Redesigning a nanobody against an Hpt domain

The target is an Hpt domain-containing protein from a Chloroflexota bacterium: MSDRQPAVDLTALDRLLDMTGGDVEFLDELVETYLADGPVQLGAMREAALNGSAGGLIRPSHSLKSNSANLGAAHLADLCRVLEATARDGVVDGAIERVAAAEAEFEEVRAALLAVRANR

The starting nanobody, numbered sequentially along its chain, is: QVQLVESGGGLVQAGGSLRLSCAASGSTLGDYIVGWYRQAPGKQREVVATSIGGLLEYYADSVKGRFTISRDNDKNTVDLQMNNLKPEDTADYYCRALIVTSGNKEEDYWGQGTQVTVSS

Here is the predicted structure of the unmutated complex.
Amino acid sequence: MSDRQPAVDLTALDRLLDMTGGDVEFLDELVETYLADGPVQLGAMREAALNGSAGGLIRPSHSLKSNSANLGAAHLADLCRVLEATARDGVVDGAIERVAAAEAEFEEVRAALLAVRANR
Amino acid sequence: QVQLVESGGGLVQAGGSLRLSCAASGSTLGDYIVGWYRQAPGKQREVVATSIGGLLEYYADSVKGRFTISRDNDKNTVDLQMNNLKPEDTADYYCRALIVTSGNKEEDYWGQGTQVTVSS
Repeated sequence: MSDRQPAVDLTALDRLLDMTGGDVEFLDELVETYLADGPVQLGAMREAALNGSAGGLIRPSHSLKSNSANLGAAHLADLCRVLEATARDGVVDGAIERVAAAEAEFEEVRAALLAVRANR
Repeated sequence: QVQLVESGGGLVQAGGSLRLSCAASGSTLGDYIVGWYRQAPGKQREVVATSIGGLLEYYADSVKGRFTISRDNDKNTVDLQMNNLKPEDTADYYCRALIVTSGNKEEDYWGQGTQVTVSS
């Protein structure tokens, strides 16, 4: 058995490819768009966490959660879900550490998505 | 349980426009990837447009520049604006809503369809 959960669910990517007409070039563009957007959202989350701004965490956490779920990155989506939920409760304690975990997981997601492209 | 209901189909002359709407009950479409498919008589069902949240929209080559997919979260609908219609666009049109991150427990819903006929 695998000794850790993969960063991206490949069956989810297969379903996404099916819903986009089997268009591999479109999927590659979608992945590139996601990988460009992730650092923007993580940067906004990090800035909000450092400033103690619970409200500033909500939108970028929600955005990265949704985009990660759509590409099959369930663990990153869950990390963002927790950040969004605690921010809506007005809690910033532990946010810096949770953003750091999301940043680390995003790099695992990046590597997995690039490997999918490389192995094609 | 999600139910999807399409509306807006009908008979239109070539060069005309129609707007299809996919209304959901039982859940929020914002959590789903939503696609419009069509099936002409004697042909296989094909995807024509897919809304992938806030990242990108997919369009089949045959409809690019003529069709626009859009979401209205307040009405819980996903619409397909079809402009400059051609007889080859004649088909039954179906809405599909899918969550792609749940490989073992798919949420994959189809509407009953709405007929579009484009006359010469």

Every structure here is computed, and every change in binding is a prediction rather than a measurement.

We begin with I52E, G54H and L55S in the binder's CDR2. Ile52 rests against the target's Leu16, Phe26 and Leu30, Gly54 grazes its Asn67, and Leu55 lies across its Leu30, Thr33, Tyr34 and Asn67. Predicted affinity falls sharply. Glu52 hydrogen-bonds to Asn70 but keeps only Leu30 of its old partners, His54 finds no stable contact, and Ser55 hardly reaches the surface. Polar side chains probably suit this hydrophobic patch poorly.

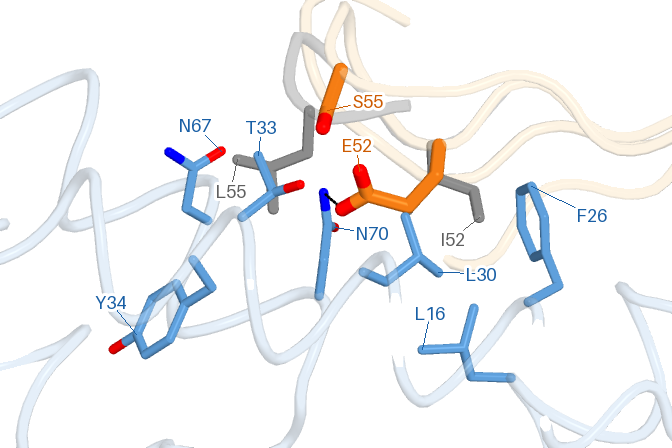
I52E and L55S near the target's Leu16, Phe26, Leu30 and Tyr34, with old side chains gray, new ones orange and target residues blue. Only one of the repeated predictions is pictured each time, with dashes for its possible hydrogen bonds; the text goes by what most predictions agree on, which may be fewer bonds.

Back on the starting sequence, we make L56I and Y58L. Leu56 touches the target's Phe26, Glu29 and Leu30, while Tyr58 covers its Thr20, Gly21, Asp23 and Phe26. This design comes out far behind in the prediction. Ile56 retains only Glu29, and Leu58 only Thr20 and Phe26. Both are still hydrophobic, so shape and reach seem to matter too.

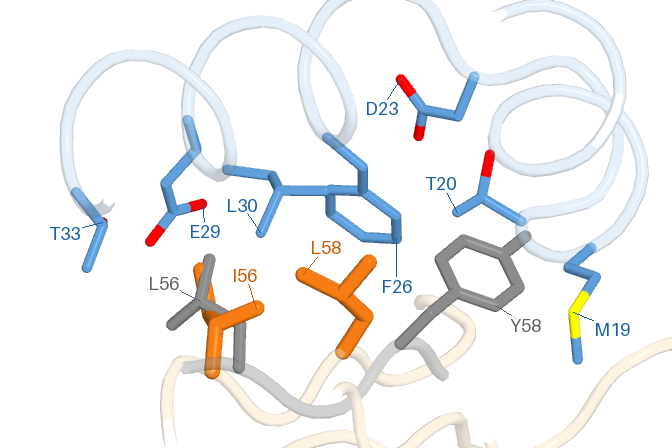
Y58L and L56I beside the target's Thr20, Asp23, Phe26 and Glu29.

Next come T50W and V100L. Thr50 contacts the target's Met19 and hydrogen-bonds to its backbone; Val100, in CDR3, meets the target's Ala12 and Asn70. The pair is predicted to be very damaging. Trp50 preserves both interactions, but Leu100 shifts to Arg15 and Leu16, and the binder's Val47 and Ile52 each lose a partner. The extra bulk may displace its neighbors.

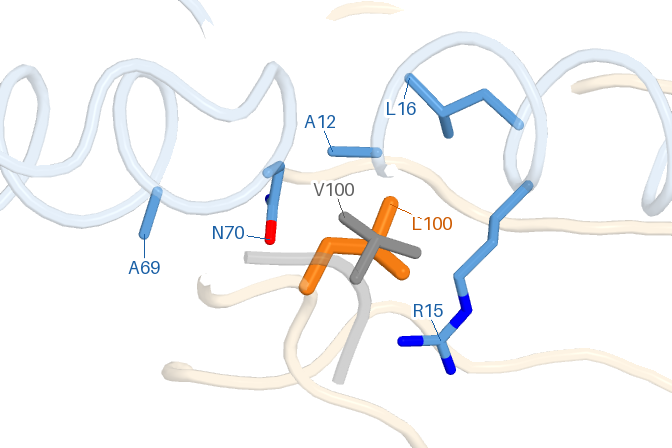
V100L among the target's Ala12, Arg15, Leu16 and Asn70.

Now take I33F with L55T. Ile33, in CDR1, sits against the target's Met19 and Asn70, and Leu55 covers the patch around its Tyr34. The prediction puts this design far behind. No reliable pose emerges, so crowding at 33 and lost coverage at 55 remain guesses.

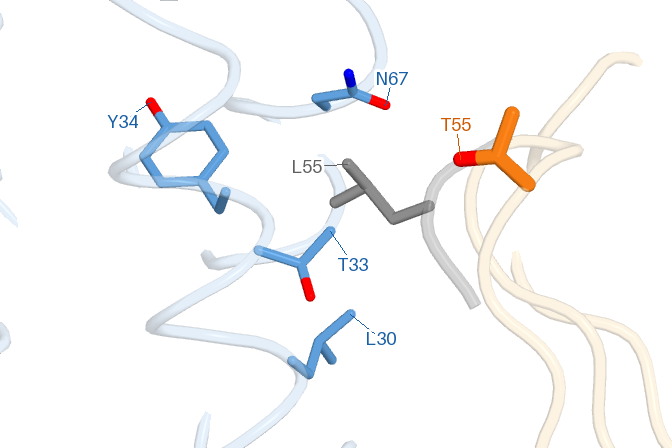
L55T, overlaid on the earlier design's pose, with the target's Leu30, Thr33, Tyr34 and Asn67.

I33M, T50E and L98R replace three binder residues that all touch the target's Met19. Together they are predicted to destabilize the complex severely. Met33 trades Met19 for Leu16, and although Glu50 and Arg98 stay on Met19, the backbone hydrogen bond from position 50 disappears. Surrounding a methionine with charged groups is plausibly costly.

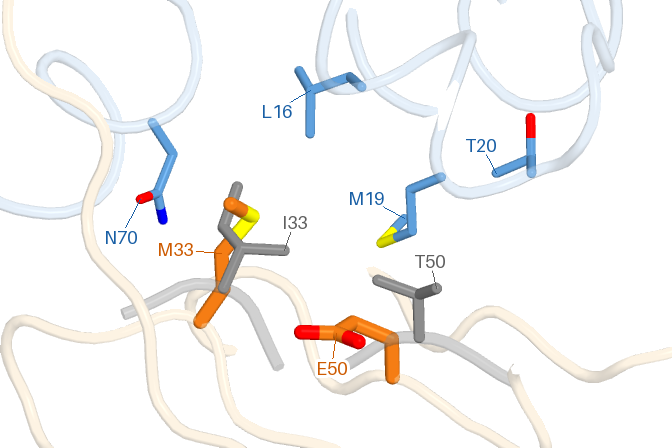
I33M and T50E near the target's Leu16, Met19, Thr20 and Asn70.

Consider V34I, L56W and Y58D. Val34 only brushes the target's Met19, while Leu56 and Tyr58 share its Phe26. Predicted affinity drops steeply. Ile34 remains marginal, Trp56 loses Glu29, and the binder's Thr50 lets go of Met19. Asp58 lands near the target's Asp23, where repulsion between like charges probably contributes.

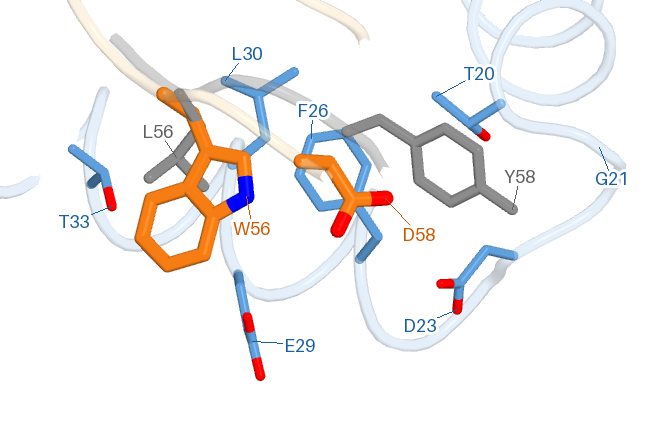
L56W and Y58D with the target's Asp23, Phe26, Glu29 and Leu30.

We turn to I52F, I99R and S102T. Ile52 occupies the target's Leu16, Phe26 and Leu30 patch; in CDR3, Ile99 has no lasting contact and Ser102 skims the target's Arg15. This design comes out ahead in the prediction and becomes the working design. Phe52 keeps all three partners and adds Met19 and Thr20. Thr102 settles against Lys65, Ala77 and Arg81, while Arg99 just grazes Asn70. The ring may fill the hydrophobic patch more completely, though the credit belongs to the set.

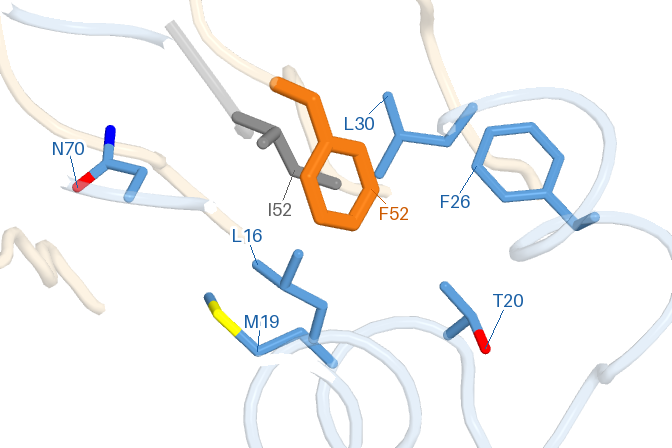
I52F among the target's Leu16, Met19, Thr20, Phe26 and Leu30.

On that background we try I33Q, F52M and R96F. Ile33 touches the target's Met19 and Asn70, Phe52 spans its hydrophobic patch, and Arg96 forms a salt bridge with its Asp18. The modelled complex is greatly destabilized. Gln33 keeps the same partners, Met52 loses Leu16 and Met19, and Phe96 exchanges the salt bridge for contact with Met19. Thinner packing at 52 is one possible cause.

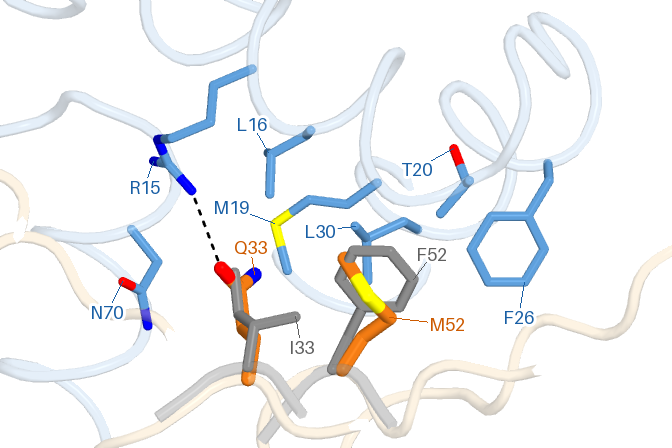
F52M and I33Q near the target's Leu16, Met19, Phe26 and Asn70.

The next design carries Y58V, V100Y and T102D. Tyr58 now hydrogen-bonds to the backbone of the target's Thr20, Val100 meets its Ala69 and Asn70, and Thr102 lies by its Arg81. Predicted affinity falls a long way. Asp102 gains a salt bridge to Arg81 and Tyr100 reaches Ala12, but Val58 holds only Phe26, and the binder's Thr50 loses Met19. One new ion pair apparently cannot offset these losses.

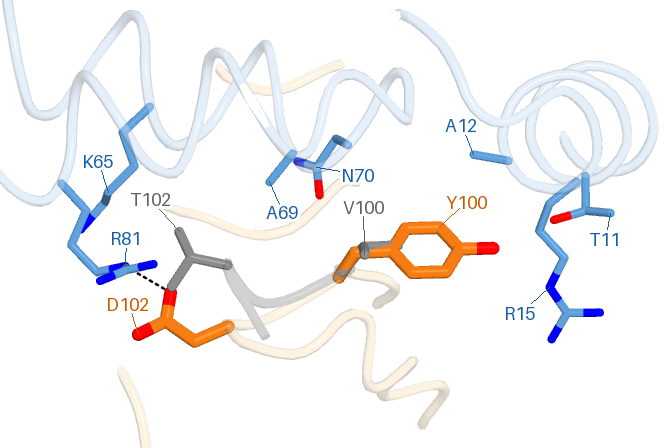
V100Y and T102D with the target's Ala12, Ala69, Asn70 and Arg81.

T50R and L55S replace the threonine bonded to the target's Met19 and the leucine stretching from its Leu30 to Asp37 and Asn67. They are predicted to be highly damaging. The model cannot place this binder with confidence, so contacts offer no explanation, although every design with a small polar residue at 55 has fared badly.

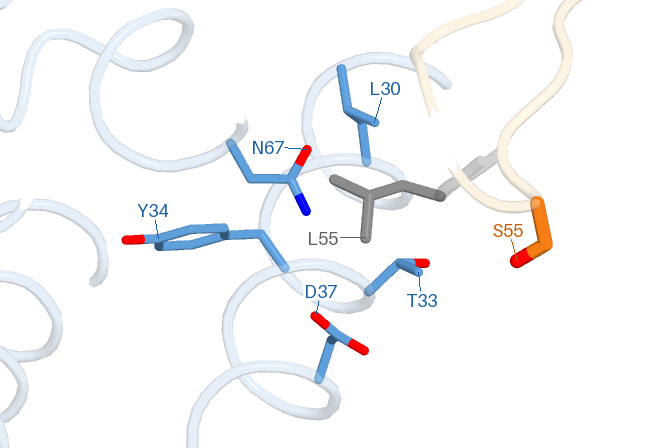
L55S, overlaid on the earlier design's pose, with the target's Leu30, Tyr34, Asp37 and Asn67.

Now we make G54N and L98F. Gly54 has no steady partner, and Leu98 touches the target's Met19. The combination is predicted to be advantageous, and both replacements enter the working design. Asn54 hydrogen-bonds to the target's Asp37 and Asn67, while Phe98 covers Arg15 as well as Met19. Either could help: an amide suits that polar edge, and a ring can lie along an arginine. The binder's Arg96 loses its salt bridge to Asp18, which therefore seems dispensable.

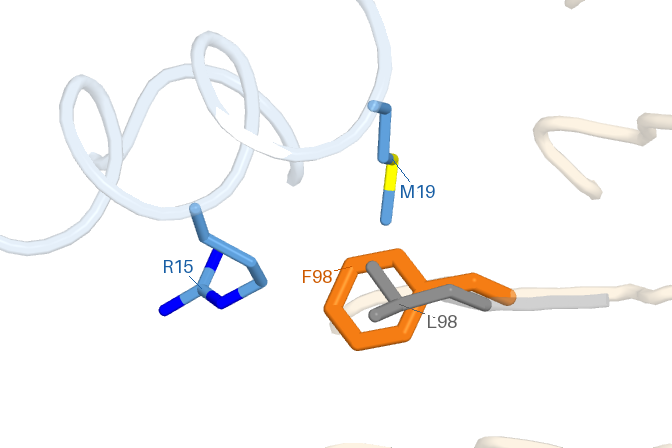
L98F beside the target's Arg15 and Met19.

L56Y, R99Y and N104F follow. Leu56 rests on the target's Phe26, Glu29 and Leu30, whereas Arg99 and Asn104 merely brush its Asn70 and Ala74, respectively. In the prediction, this design trails by a wide margin. Tyr56 adds a hydrogen bond to Glu29, Tyr99 stays peripheral, and Phe104 reaches Asp9, Gly72 and Ala74. However, the binder's Phe52 loses Phe26 and its Asn54 loses Asp37, suggesting that the additions unsettle CDR2.

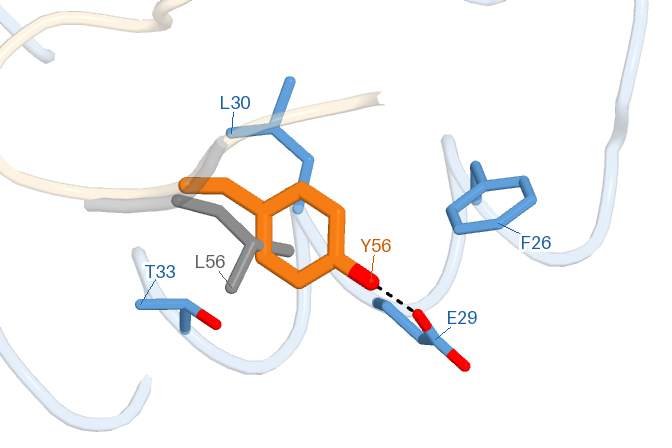
L56Y against the target's Phe26, Glu29, Leu30 and Thr33.

Then we pair L56F with R96Y, replacing that same leucine and an arginine that now only skims the target's Met19. Predicted affinity falls. Tyr96 contacts Met19 and hydrogen-bonds to Arg15, but Phe56 and the binder's Phe52 both lose the target's Phe26. A ring at 56 may interfere with the ring at 52.

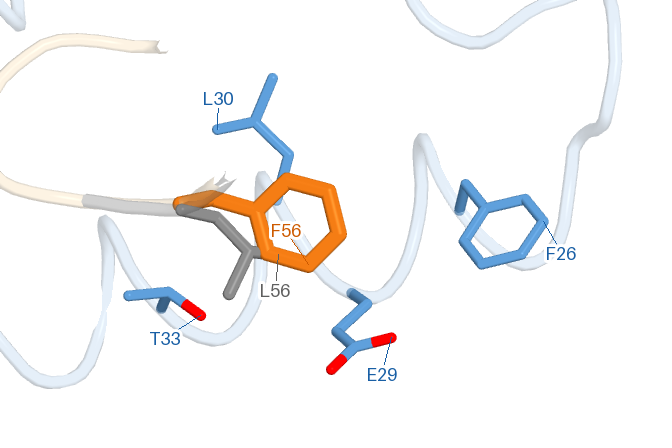
L56F near the target's Phe26, Glu29 and Leu30.

With L56G and V100I, we remove the side chain beside the target's Phe26 and enlarge the one on its Ala69 and Asn70. The pair is predicted to be tolerated, and the working design stays unchanged. Gly56 makes no stable contact, while Ile100 adds Ala12 and keeps the backbone hydrogen bond to Asn70. Either that compensates, or Leu56 contributes less than its contacts suggest.

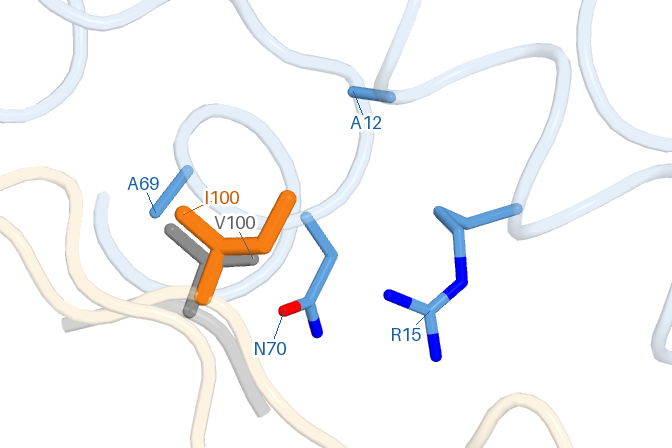
V100I among the target's Ala12, Arg15, Ala69 and Asn70.

Here L56Y accompanies F98L, replacing the leucine by the target's Glu29 and the ring on its Arg15 and Met19. The design comes out behind in the prediction. Leu98 keeps both partners and Tyr56 again hydrogen-bonds to Glu29, yet once more the binder's Phe52 loses Phe26 and its Asn54 loses Asp37. That recurrence casts suspicion on Tyr56, though the smaller residue at 98 may also cost something.

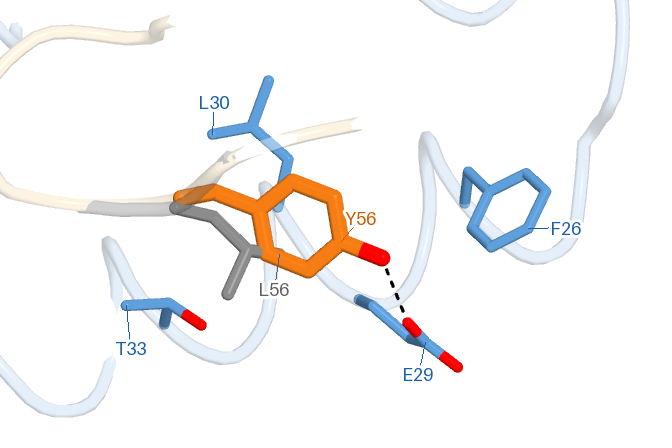
L56Y with the target's Phe26, Glu29, Leu30 and Thr33.

D31S and N54Y replace two hydrogen-bonding residues: Asp31 pairs with the target's His62, and Asn54 with its Asp37 and Asn67. Predicted affinity holds about level, and neither is adopted. Ser31 makes only glancing contacts, and Tyr54 has no steady partner. These bonds appear optional, perhaps because water can satisfy the same groups.

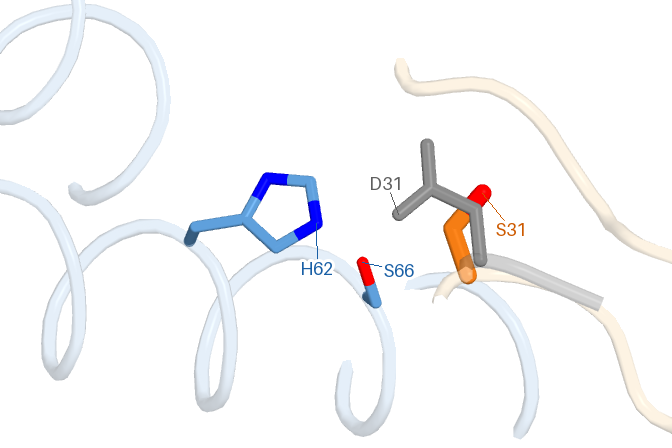
D31S near the target's His62 and Ser66.

We also try E57T, V100I and N104G. Glu57 grazes the target's Phe26, Val100 sits on its Ala69 and Asn70, and Asn104 grazes its Ala74. The prediction is essentially unchanged, so we keep the working design. Thr57 remains marginal, Gly104 has no lasting contact, and Ile100 again adds Ala12. These peripheral changes seem to matter little.

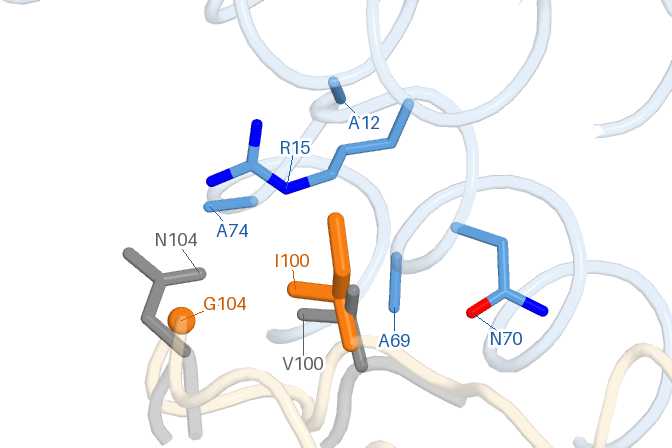
V100I and N104G with the target's Ala12, Ala69, Asn70 and Ala74.

The best design overall carries I52F, G54N, L98F, I99R and S102T. It comes out ahead of the start in the prediction, with a confidently modelled interface: QVQLVESGGGLVQAGGSLRLSCAASGSTLGDYIVGWYRQAPGKQREVVATSFGNLLEYYADSVKGRFTISRDNDKNTVDLQMNNLKPEDTADYYCRAFRVTTGNKEEDYWGQGTQVTVSS

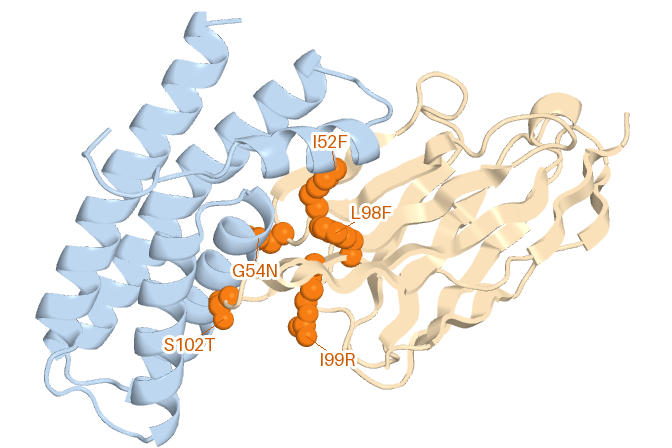
The final complex, with the target pale blue, the binder pale orange and side chains that differ from the start as orange spheres.

So what does this target want? The predictions favor close hydrophobic packing on its Leu16, Met19, Phe26 and Leu30. On the binder, that means an aromatic Phe52, a leucine at 55 reaching the target's Tyr34, and Tyr58 covering its Thr20 and Phe26. Around the target's Met19, they favor the binder's Ile33, a compact, hydrogen-bonding Thr50 and Phe98. In CDR3, valine or isoleucine suits position 100, and Thr102 extends the interface to the target's Arg81.

Since replacements always came in groups, these preferences are inferences. Binder positions 31, 54, 57 and 104 allow some variation. The predictions argue against charges at 50, 52 or 98, small polar residues at 55, rings at 56, and shortening Tyr58, including to an acid beside the target's Asp23. Above all, they favor preserving the central packing over gaining a hydrogen bond or salt bridge at the edge.